Engineer: The target is a ribbon-helix-helix CopG domain-containing protein from Lachnospiraceae: MQKDNIKHTFTVRLSEETANICAAGMAIDDCRSRNEFIEKAIKYYVGYLSADKDKLVLGEQIQKLVESSVKSSESRLSNQTFRIAVELAKLQRILSFYCQIDEETLTQLHRVCEKEVKNINGALSLEDIIRHEK

The starting design is a 91-residue minibinder: MSKKIRIEIARFLLEIAENILKQNPSLKDPPIVFILLSILNTAIMIIKSIGESEETKKLKERAKKVLEEIEKKQKGGYFPGLRDFARKLLN

Predicted complex (target, then binder):
């Protein structure tokens, strides 16, 4: 019980501007001590950094998928869509683990994705045939 | 992963979906539509996993608007099963 409240002590030096912001923040948040406010701010900032880092990684991967889809010719569209589906499935499984997405629902989504990727291949082939029948 | 981080990830995925819509007014490219619907479904599944709150209600409304815009731009278009899947998740 009391071991859960062990506090570590170290010195923090703040600029005059930051110290004023801290004092203003304590009044807004109704904190009784500077240590309490600083502890809350540290927890909040670490949470912000973690979310921001994860967003950057996800954004880069999705941007690559979009860029690759723009570069393909229509005759290669089915292969590229299949590759994108594989990479998205990997990302979704990782996110399922970390974001607690229901696994049965994710499996159902992947079945719909597989079916529709196969259907688009057939639709594109028919469209090419019709276009050439002119 | 904390509830706050999951909310931020879902919000970010919705931002990406909204940007794809803005950059692709006609939604004529099947791979882009597939990416868009996949990202949207992923965001909705995360929103559902978090549960009901003021923040998740706002995210759910944003997701509904994205889906409505997709349906408007792509009436009878690509990947109707993925659109139906997202609609069911939002109900």
């Amino acid at each position: 019980m009391q071991k859960d409240n062990i506090k570590h002590t170290f010195t923090v030096r703040l600029s005059e501007e930051t110290a004023n912001i801290c004092a203003a923040g304590m009044a807004i948040d109704d904190c009784r001590s500077r240590n309490e406010f600083i502890e809350k701010a540290i927890k909040y900032y670490v949470g912000y950094l973690s979310a921001d880092k994860d967003k950057l990684v996800l954004g880069e991967q999705i941007q690559k998928l979009v860029e690759s889809s723009v570069k393909s010719s229509e005759s290669r569209l089915s292969n590229q869509t299949f590759r994108i589906a594989v990479e998205l499935a990997k990302l979704q499984r990782i996110l399922s683990f970390y974001c607690q997405i229901d696994e049965e629902t994710l499996t159902q989504l992947h079945r719909v994705c597989e079916k529709e990727v196969k259907n688009i291949n057939g639709a594109l082939s028919l469209e090419d045939i019709i276009r050439h029948e002119k | 992963m904390s509830k706050k981080i999951r909310i931020e990830i879902a919000r970010f995925l919705l931002e990406i979906a909204e940007n794809i819509l803005k950059q692709n007014p006609s939604l004529k490219d099947p791979p882009i539509v597939f990416i868009l619907l996949s990202i949207l479904n992923t965001a909705i599944m995360i929103i559902k996993s978090i549960g009901e709150s003021e923040e998740t209600k706002k995210l759910k409304e944003r997701a509904k608007k994205v889906l409505e815009e997709i349906e408007k731009k792509q009436k009878g278009g690509y990947f109707p099963g993925l659109r139906d899947f997202a609609r069911k998740l939002l109900n």

Where do they meet?

Analyst: Along a mostly helical target surface, where binder helices 1, 2 and 4 cover hydrophobic residues and reach polar ones such as Gln92 and Glu116. All structures and binding outcomes here are computed, not measured. Each step is compared with the template, the best design so far.

Engineer: How does P80R alter recognition of the target?

Analyst: Predicted recognition worsens. Binder Pro80, in helix 4, only grazes target Glu116. The arginine variant has no reliable placement, so contacts cannot explain the loss.

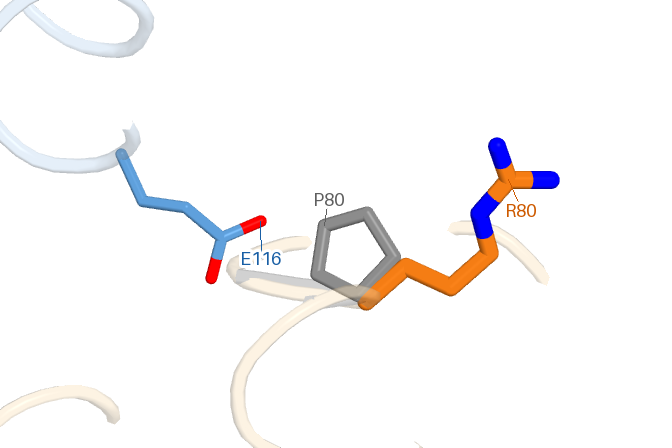
P80R overlaid on the template's pose, with the old side chain gray, the new one orange and target Glu116 blue. Only one of the repeated predictions is pictured each time, with dashes for its possible hydrogen bonds; some don't hold up in repeat predictions, and the text doesn't count them.

Engineer: In what direction, if any, does I32L move binding?

Analyst: Upward, in the prediction. In binder helix 2, Ile32 skims target Ser69 and Val70, whereas leucine rests against target Val66, probably a better hydrophobic fit. I32L enters the template.

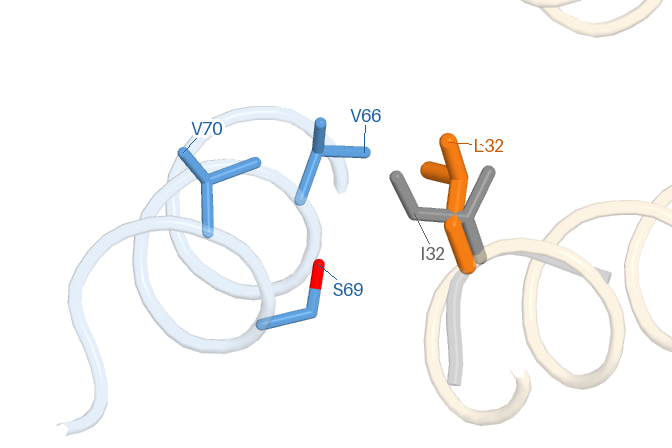
I32L beside target Val66, Ser69 and Val70.

Engineer: Does I16L confer improved recognition?

Analyst: No, modelled recognition worsens. Ile16 in binder helix 1 sits against target Ile62, while leucine finds no lasting contact. Branching near the backbone may suit this spot, and isoleucine stays.

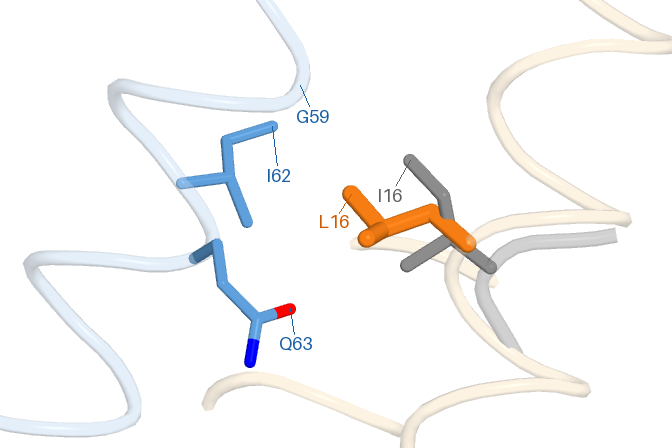
I16L with target Gly59, Ile62 and Gln63.

Engineer: Should I prioritize L82F?

Analyst: No, predicted binding falls sharply. Leu82 in binder helix 4 lies against target Val112 and Cys113, its backbone hydrogen-bonding to Glu116. Phenylalanine leaves the complex uncertain, perhaps because its ring is too bulky.

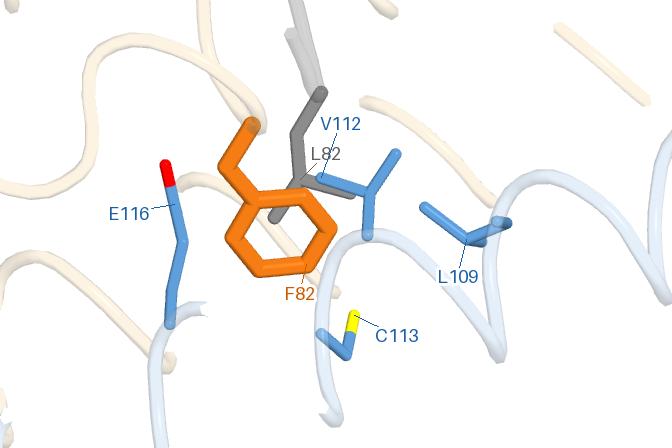
L82F among target Leu109, Val112, Cys113 and Glu116.

Engineer: Do R6F, F12M, F34P and M45I together hurt binding?

Analyst: Yes, badly, in the prediction, and no dependable pose emerges. In the template's helix 1, Arg6 hydrogen-bonds to target Cys99 and Gln100, and Phe12 covers target Leu58. In helix 2, Phe34 and Met45 fill hydrophobic patches. Proline could disrupt that helix, but no substitution can be blamed individually.

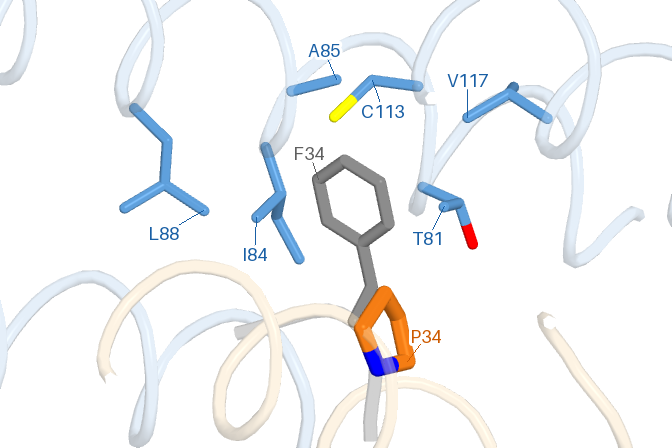
F34P overlaid on the template's pose, near target Ala85, Leu88, Cys113 and Val117.

Engineer: Is binding better after P31K, L32I, T42V and Y78F, or not?

Analyst: It is predicted to be far worse, with no trustworthy placement. In binder helix 2, the set puts a charge near target Leu77, undoes the favorable leucine and removes the hydroxyl that bonds to target Gln92. Binder loop residue Tyr78 has no stable contact to lose. Their separate effects are unknown.

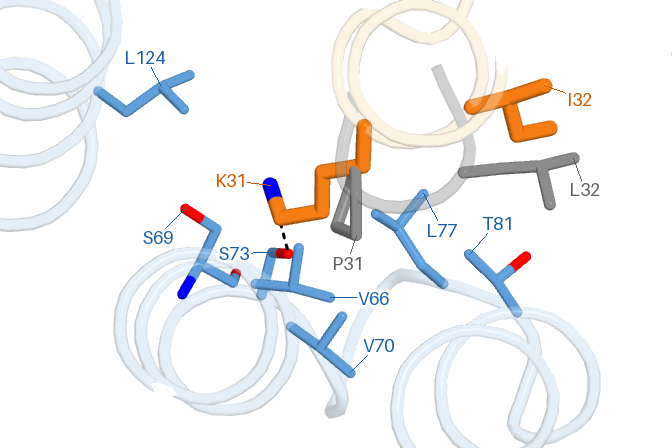
P31K and L32I near target Val66, Ser69 and Leu77.

Engineer: How does P31N change recognition?

Analyst: Computed recognition improves. Pro31, early in binder helix 2, touches target Ser69, Leu77 and Gln80. Asparagine touches Ser69 and Ile84 and hydrogen-bonds to Gln80 and Thr81, which proline's side chain cannot do. Those bonds probably help, and binder Ser38 also gains contact with target Leu88. P31N is carried forward.

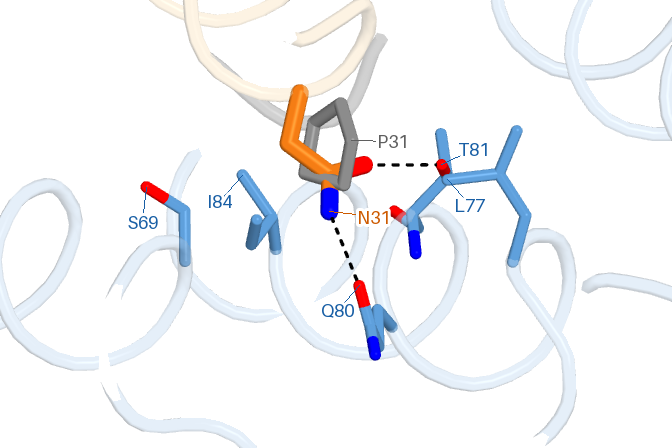
P31N with target Ser69, Leu77, Gln80, Thr81 and Ile84.

Engineer: Which way, if any, does G81S move binding?

Analyst: Steeply downward, as modelled. Gly81 in binder helix 4 makes a backbone hydrogen bond to target Glu116. The serine variant cannot be placed reliably, and the cause is unclear.

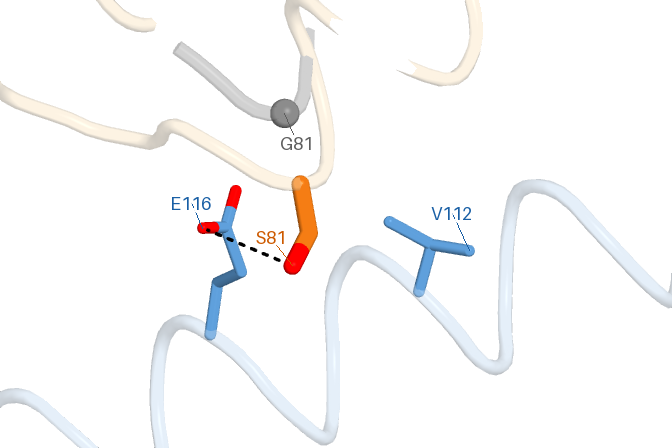
G81S beside target Val112 and Glu116.

Engineer: Does L13M improve recognition?

Analyst: No, predicted recognition is about the same. Leu13 in binder helix 1 touches target Leu58. Methionine also reaches target Leu95, without evident benefit, so the template stands.

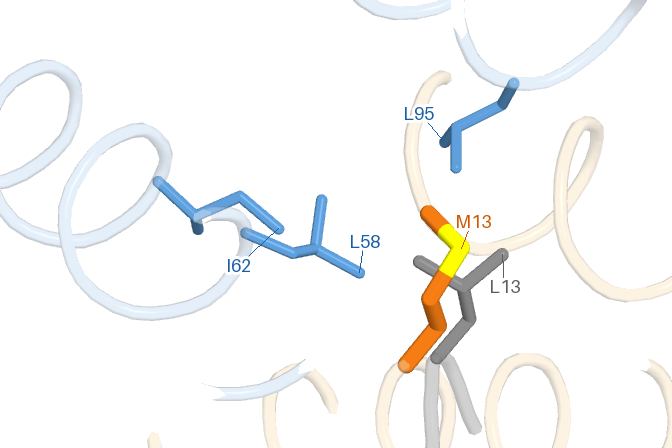
L13M with target Leu58, Ile62 and Leu95.

Engineer: Should I prioritize I5K, I16T, G81S and K88E together?

Analyst: No particular reason; expected binding hardly changes, and none is kept. In binder helix 1, Lys5 gains contacts with target Tyr48 and Ala51, and Thr16, branched like isoleucine, retains target Ile62. In helix 4, Ser81 keeps the bond to target Glu116 and leans against it, while position 88 still lacks a stable contact. Serine's earlier penalty apparently depends on context.

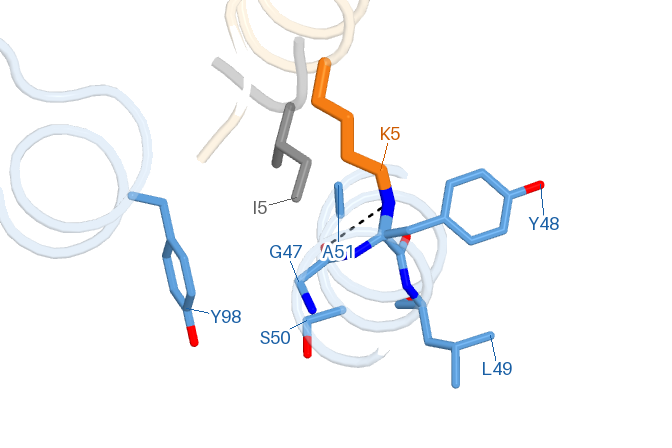
I5K near target Tyr48 and Ala51.

Engineer: Do M1E, E8R, F12Y and L13A hurt binding?

Analyst: Yes, predicted binding suffers. The binder's first residue loses target Tyr98. In helix 1, Arg8 trades a salt bridge with target Lys55 for contact with Tyr48, Tyr12 shifts from target Gly59 toward Asp54, and Ala13 scarcely reaches target Leu58. Lost charge pairing and packing may both contribute.

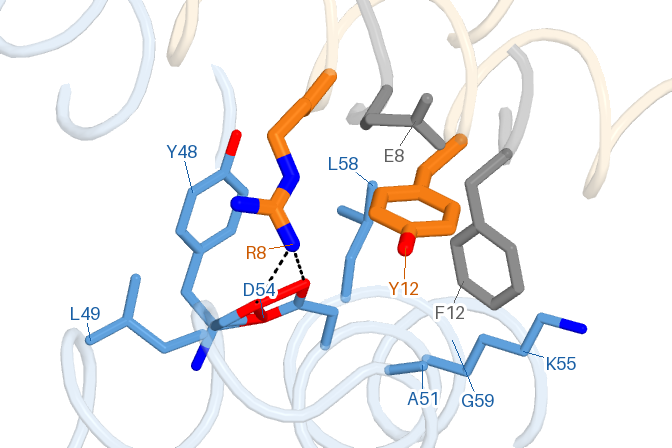
F12Y and E8R near target Tyr48, Asp54, Lys55 and Leu58.

Engineer: Is binding better after D29K, or not?

Analyst: Not better; essentially unchanged in the prediction. Binder loop residue Asp29 brushes target Ser69, and lysine merely brushes Ser69 and Val70. Such light contact may explain why reversing the charge matters little. The template stands.

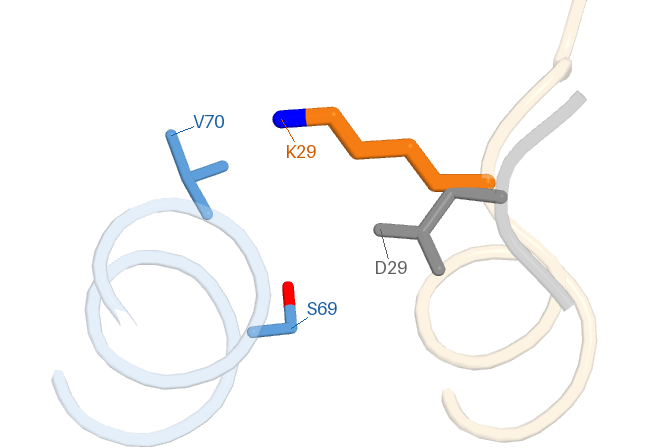
D29K beside target Ser69 and Val70.

Engineer: How does T42F alter recognition?

Analyst: Modelled recognition worsens greatly. Thr42 in binder helix 2 touches and hydrogen-bonds to target Gln92. Phenylalanine cannot make that bond and probably crowds the site, though its placement is unresolved.

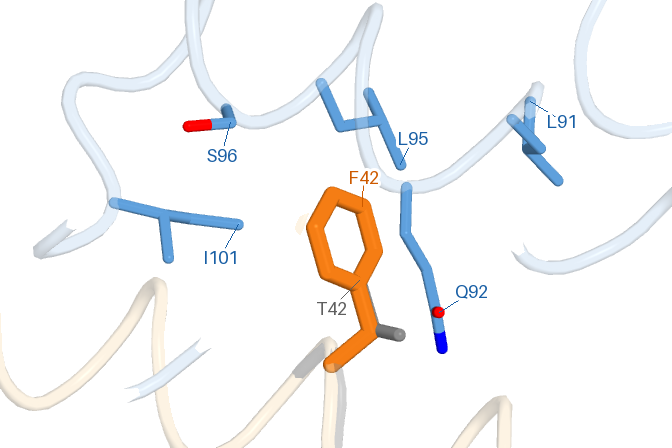
T42F overlaid on the template's pose, near target Gln92 and Leu95.

Engineer: In what direction, if any, do I20V, F34R and N41H move binding?

Analyst: Far downward, by prediction, with no credible pose. Ile20 in binder helix 1 normally meets target Val66. In helix 2, Asn41 meets target Leu109, and Phe34 nestles among target Ile84, Ala85, Leu88, Cys113 and Val117. Burying arginine there is plausibly costly, but its effect is not isolated.

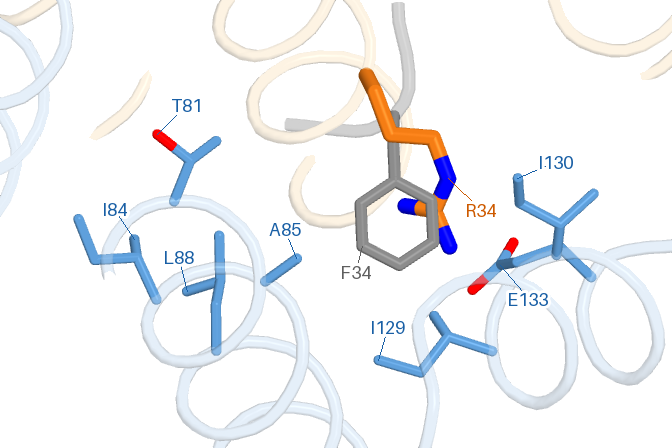
F34R near target Thr81, Ile84, Ala85 and Leu88.

Engineer: Does M45Y confer improved recognition?

Analyst: No, computed recognition is much worse. Met45 in binder helix 2 fits among target Ile101, Thr105, Leu106 and Leu109. Tyrosine yields no reliable arrangement, suggesting that a rigid ring cannot replace this flexible chain.

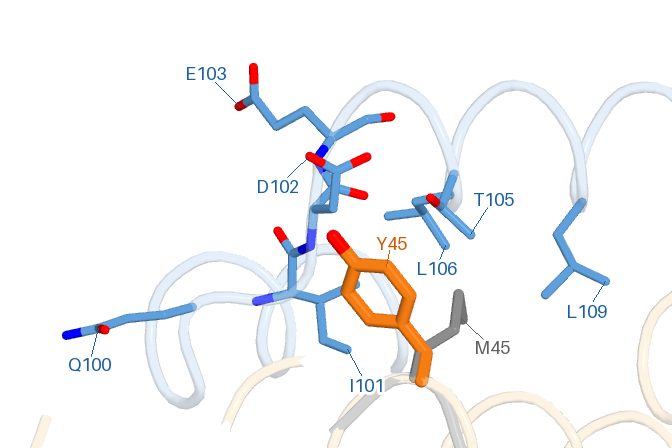
M45Y overlaid on the template's pose, near target Ile101, Thr105, Leu106 and Leu109.

Engineer: Should I prioritize S38N, I39L and E54K together?

Analyst: Yes, predicted binding rises. In binder helix 2, Asn38 keeps serine's contact with target Leu88 and adds a hydrogen bond to Gln92, while Leu39 retains target Ile62. Position 54, in helix 3, has no persistent contact before or after. The new bond may help, but credit belongs to the set, and all three join the template.

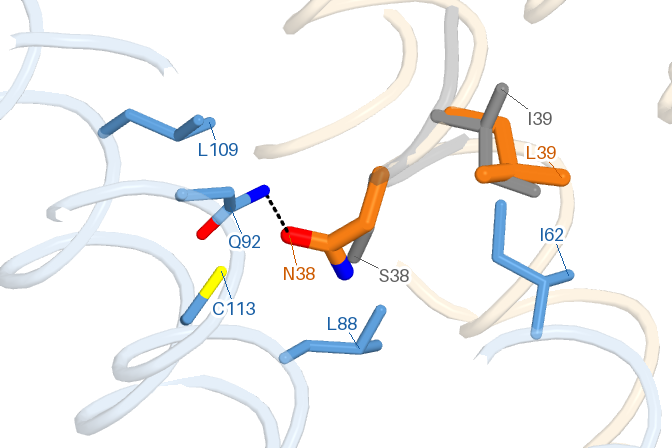
S38N and I39L near target Ile62, Leu88 and Gln92.

Engineer: Do M1S, K4E, D29N and P80R hurt binding?

Analyst: No, they are predicted to help, and all are kept. Binder Ser1 retains methionine's contact with target Tyr98 and adds hydrogen bonds to Tyr98 and Gln100. Glu4 in binder helix 1 keeps target Tyr44 and reaches the oppositely charged Lys43. Two glancing contacts become hydrogen bonds: binder Asn29 to target Ser69's backbone, and binder Arg80's backbone to target Glu116. P80R alone is unfavorable on the starting design, so its contribution here is uncertain.

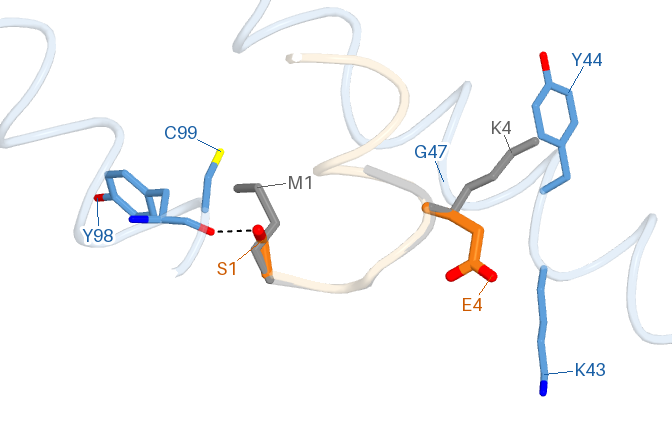
M1S and K4E, with the old binder overlaid on the new pose, near target Lys43, Tyr44 and Tyr98.

Engineer: Is binding better after L32D, or not?

Analyst: It is worse, as modelled. Leu32 in binder helix 2 covers target Val66, whereas aspartate only grazes Ser69. A short, charged side chain seems ill suited to that hydrophobic patch, so leucine stays.

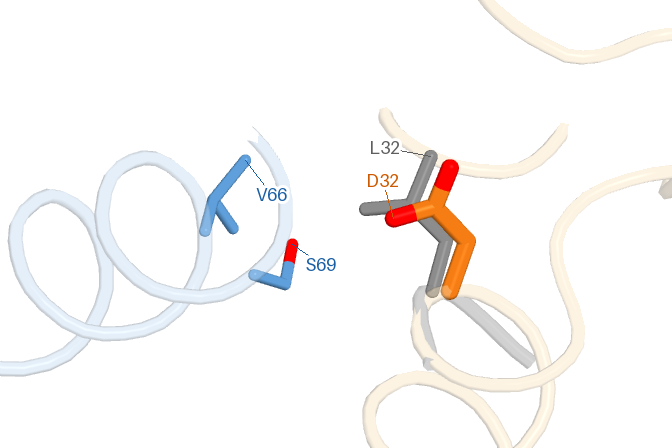
L32D beside target Val66 and Ser69.

Engineer: Which design is best overall?

Analyst: The one carrying M1S, K4E, D29N, P31N, I32L, S38N, I39L, E54K and P80R. It is predicted to bind far better than the start, with a confidently modelled interface: SSKEIRIEIARFLLEIAENILKQNPSLKNPNLVFILLNLLNTAIMIIKSIGESKETKKLKERAKKVLEEIEKKQKGGYFRGLRDFARKLLN

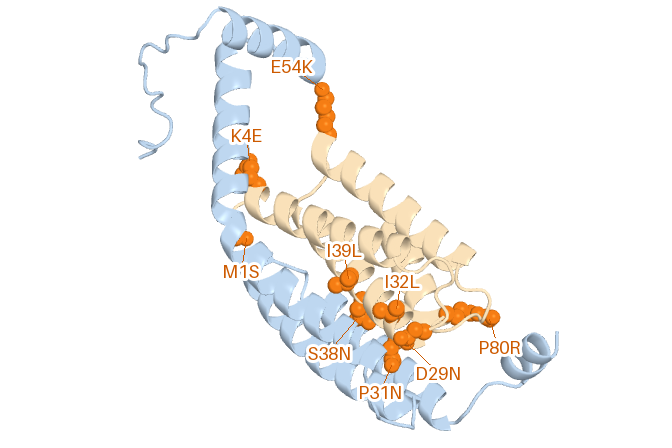
The final complex, with the target pale blue, the binder pale orange and side chains differing from the start as orange spheres.

Engineer: What does this target want from a binder?

Analyst: The predictions favor closely fitted hydrophobic side chains: binder Ile16 against target Ile62, Leu32 against Val66, Phe34 between Leu88 and Val117, Met45 beside Leu106, and Leu82 against Val112 and Cys113. They also favor compact hydrogen-bonding residues, with binder Asn31 addressing target Gln80 and Thr81, and binder Asn38 and Thr42 addressing target Gln92. Polar contacts from binder Ser1 and Asn29 look useful, although they, like Asn38, are supported only in combinations.

On the binder, the predictions argue against aromatic replacements at 42, 45 and 82, leucine at 16, aspartate at 32 and, less certainly, proline or arginine at 34. Positions 80 and 81 bond to target Glu116 through their backbones, and substitutions there are best judged in the context of the whole sequence.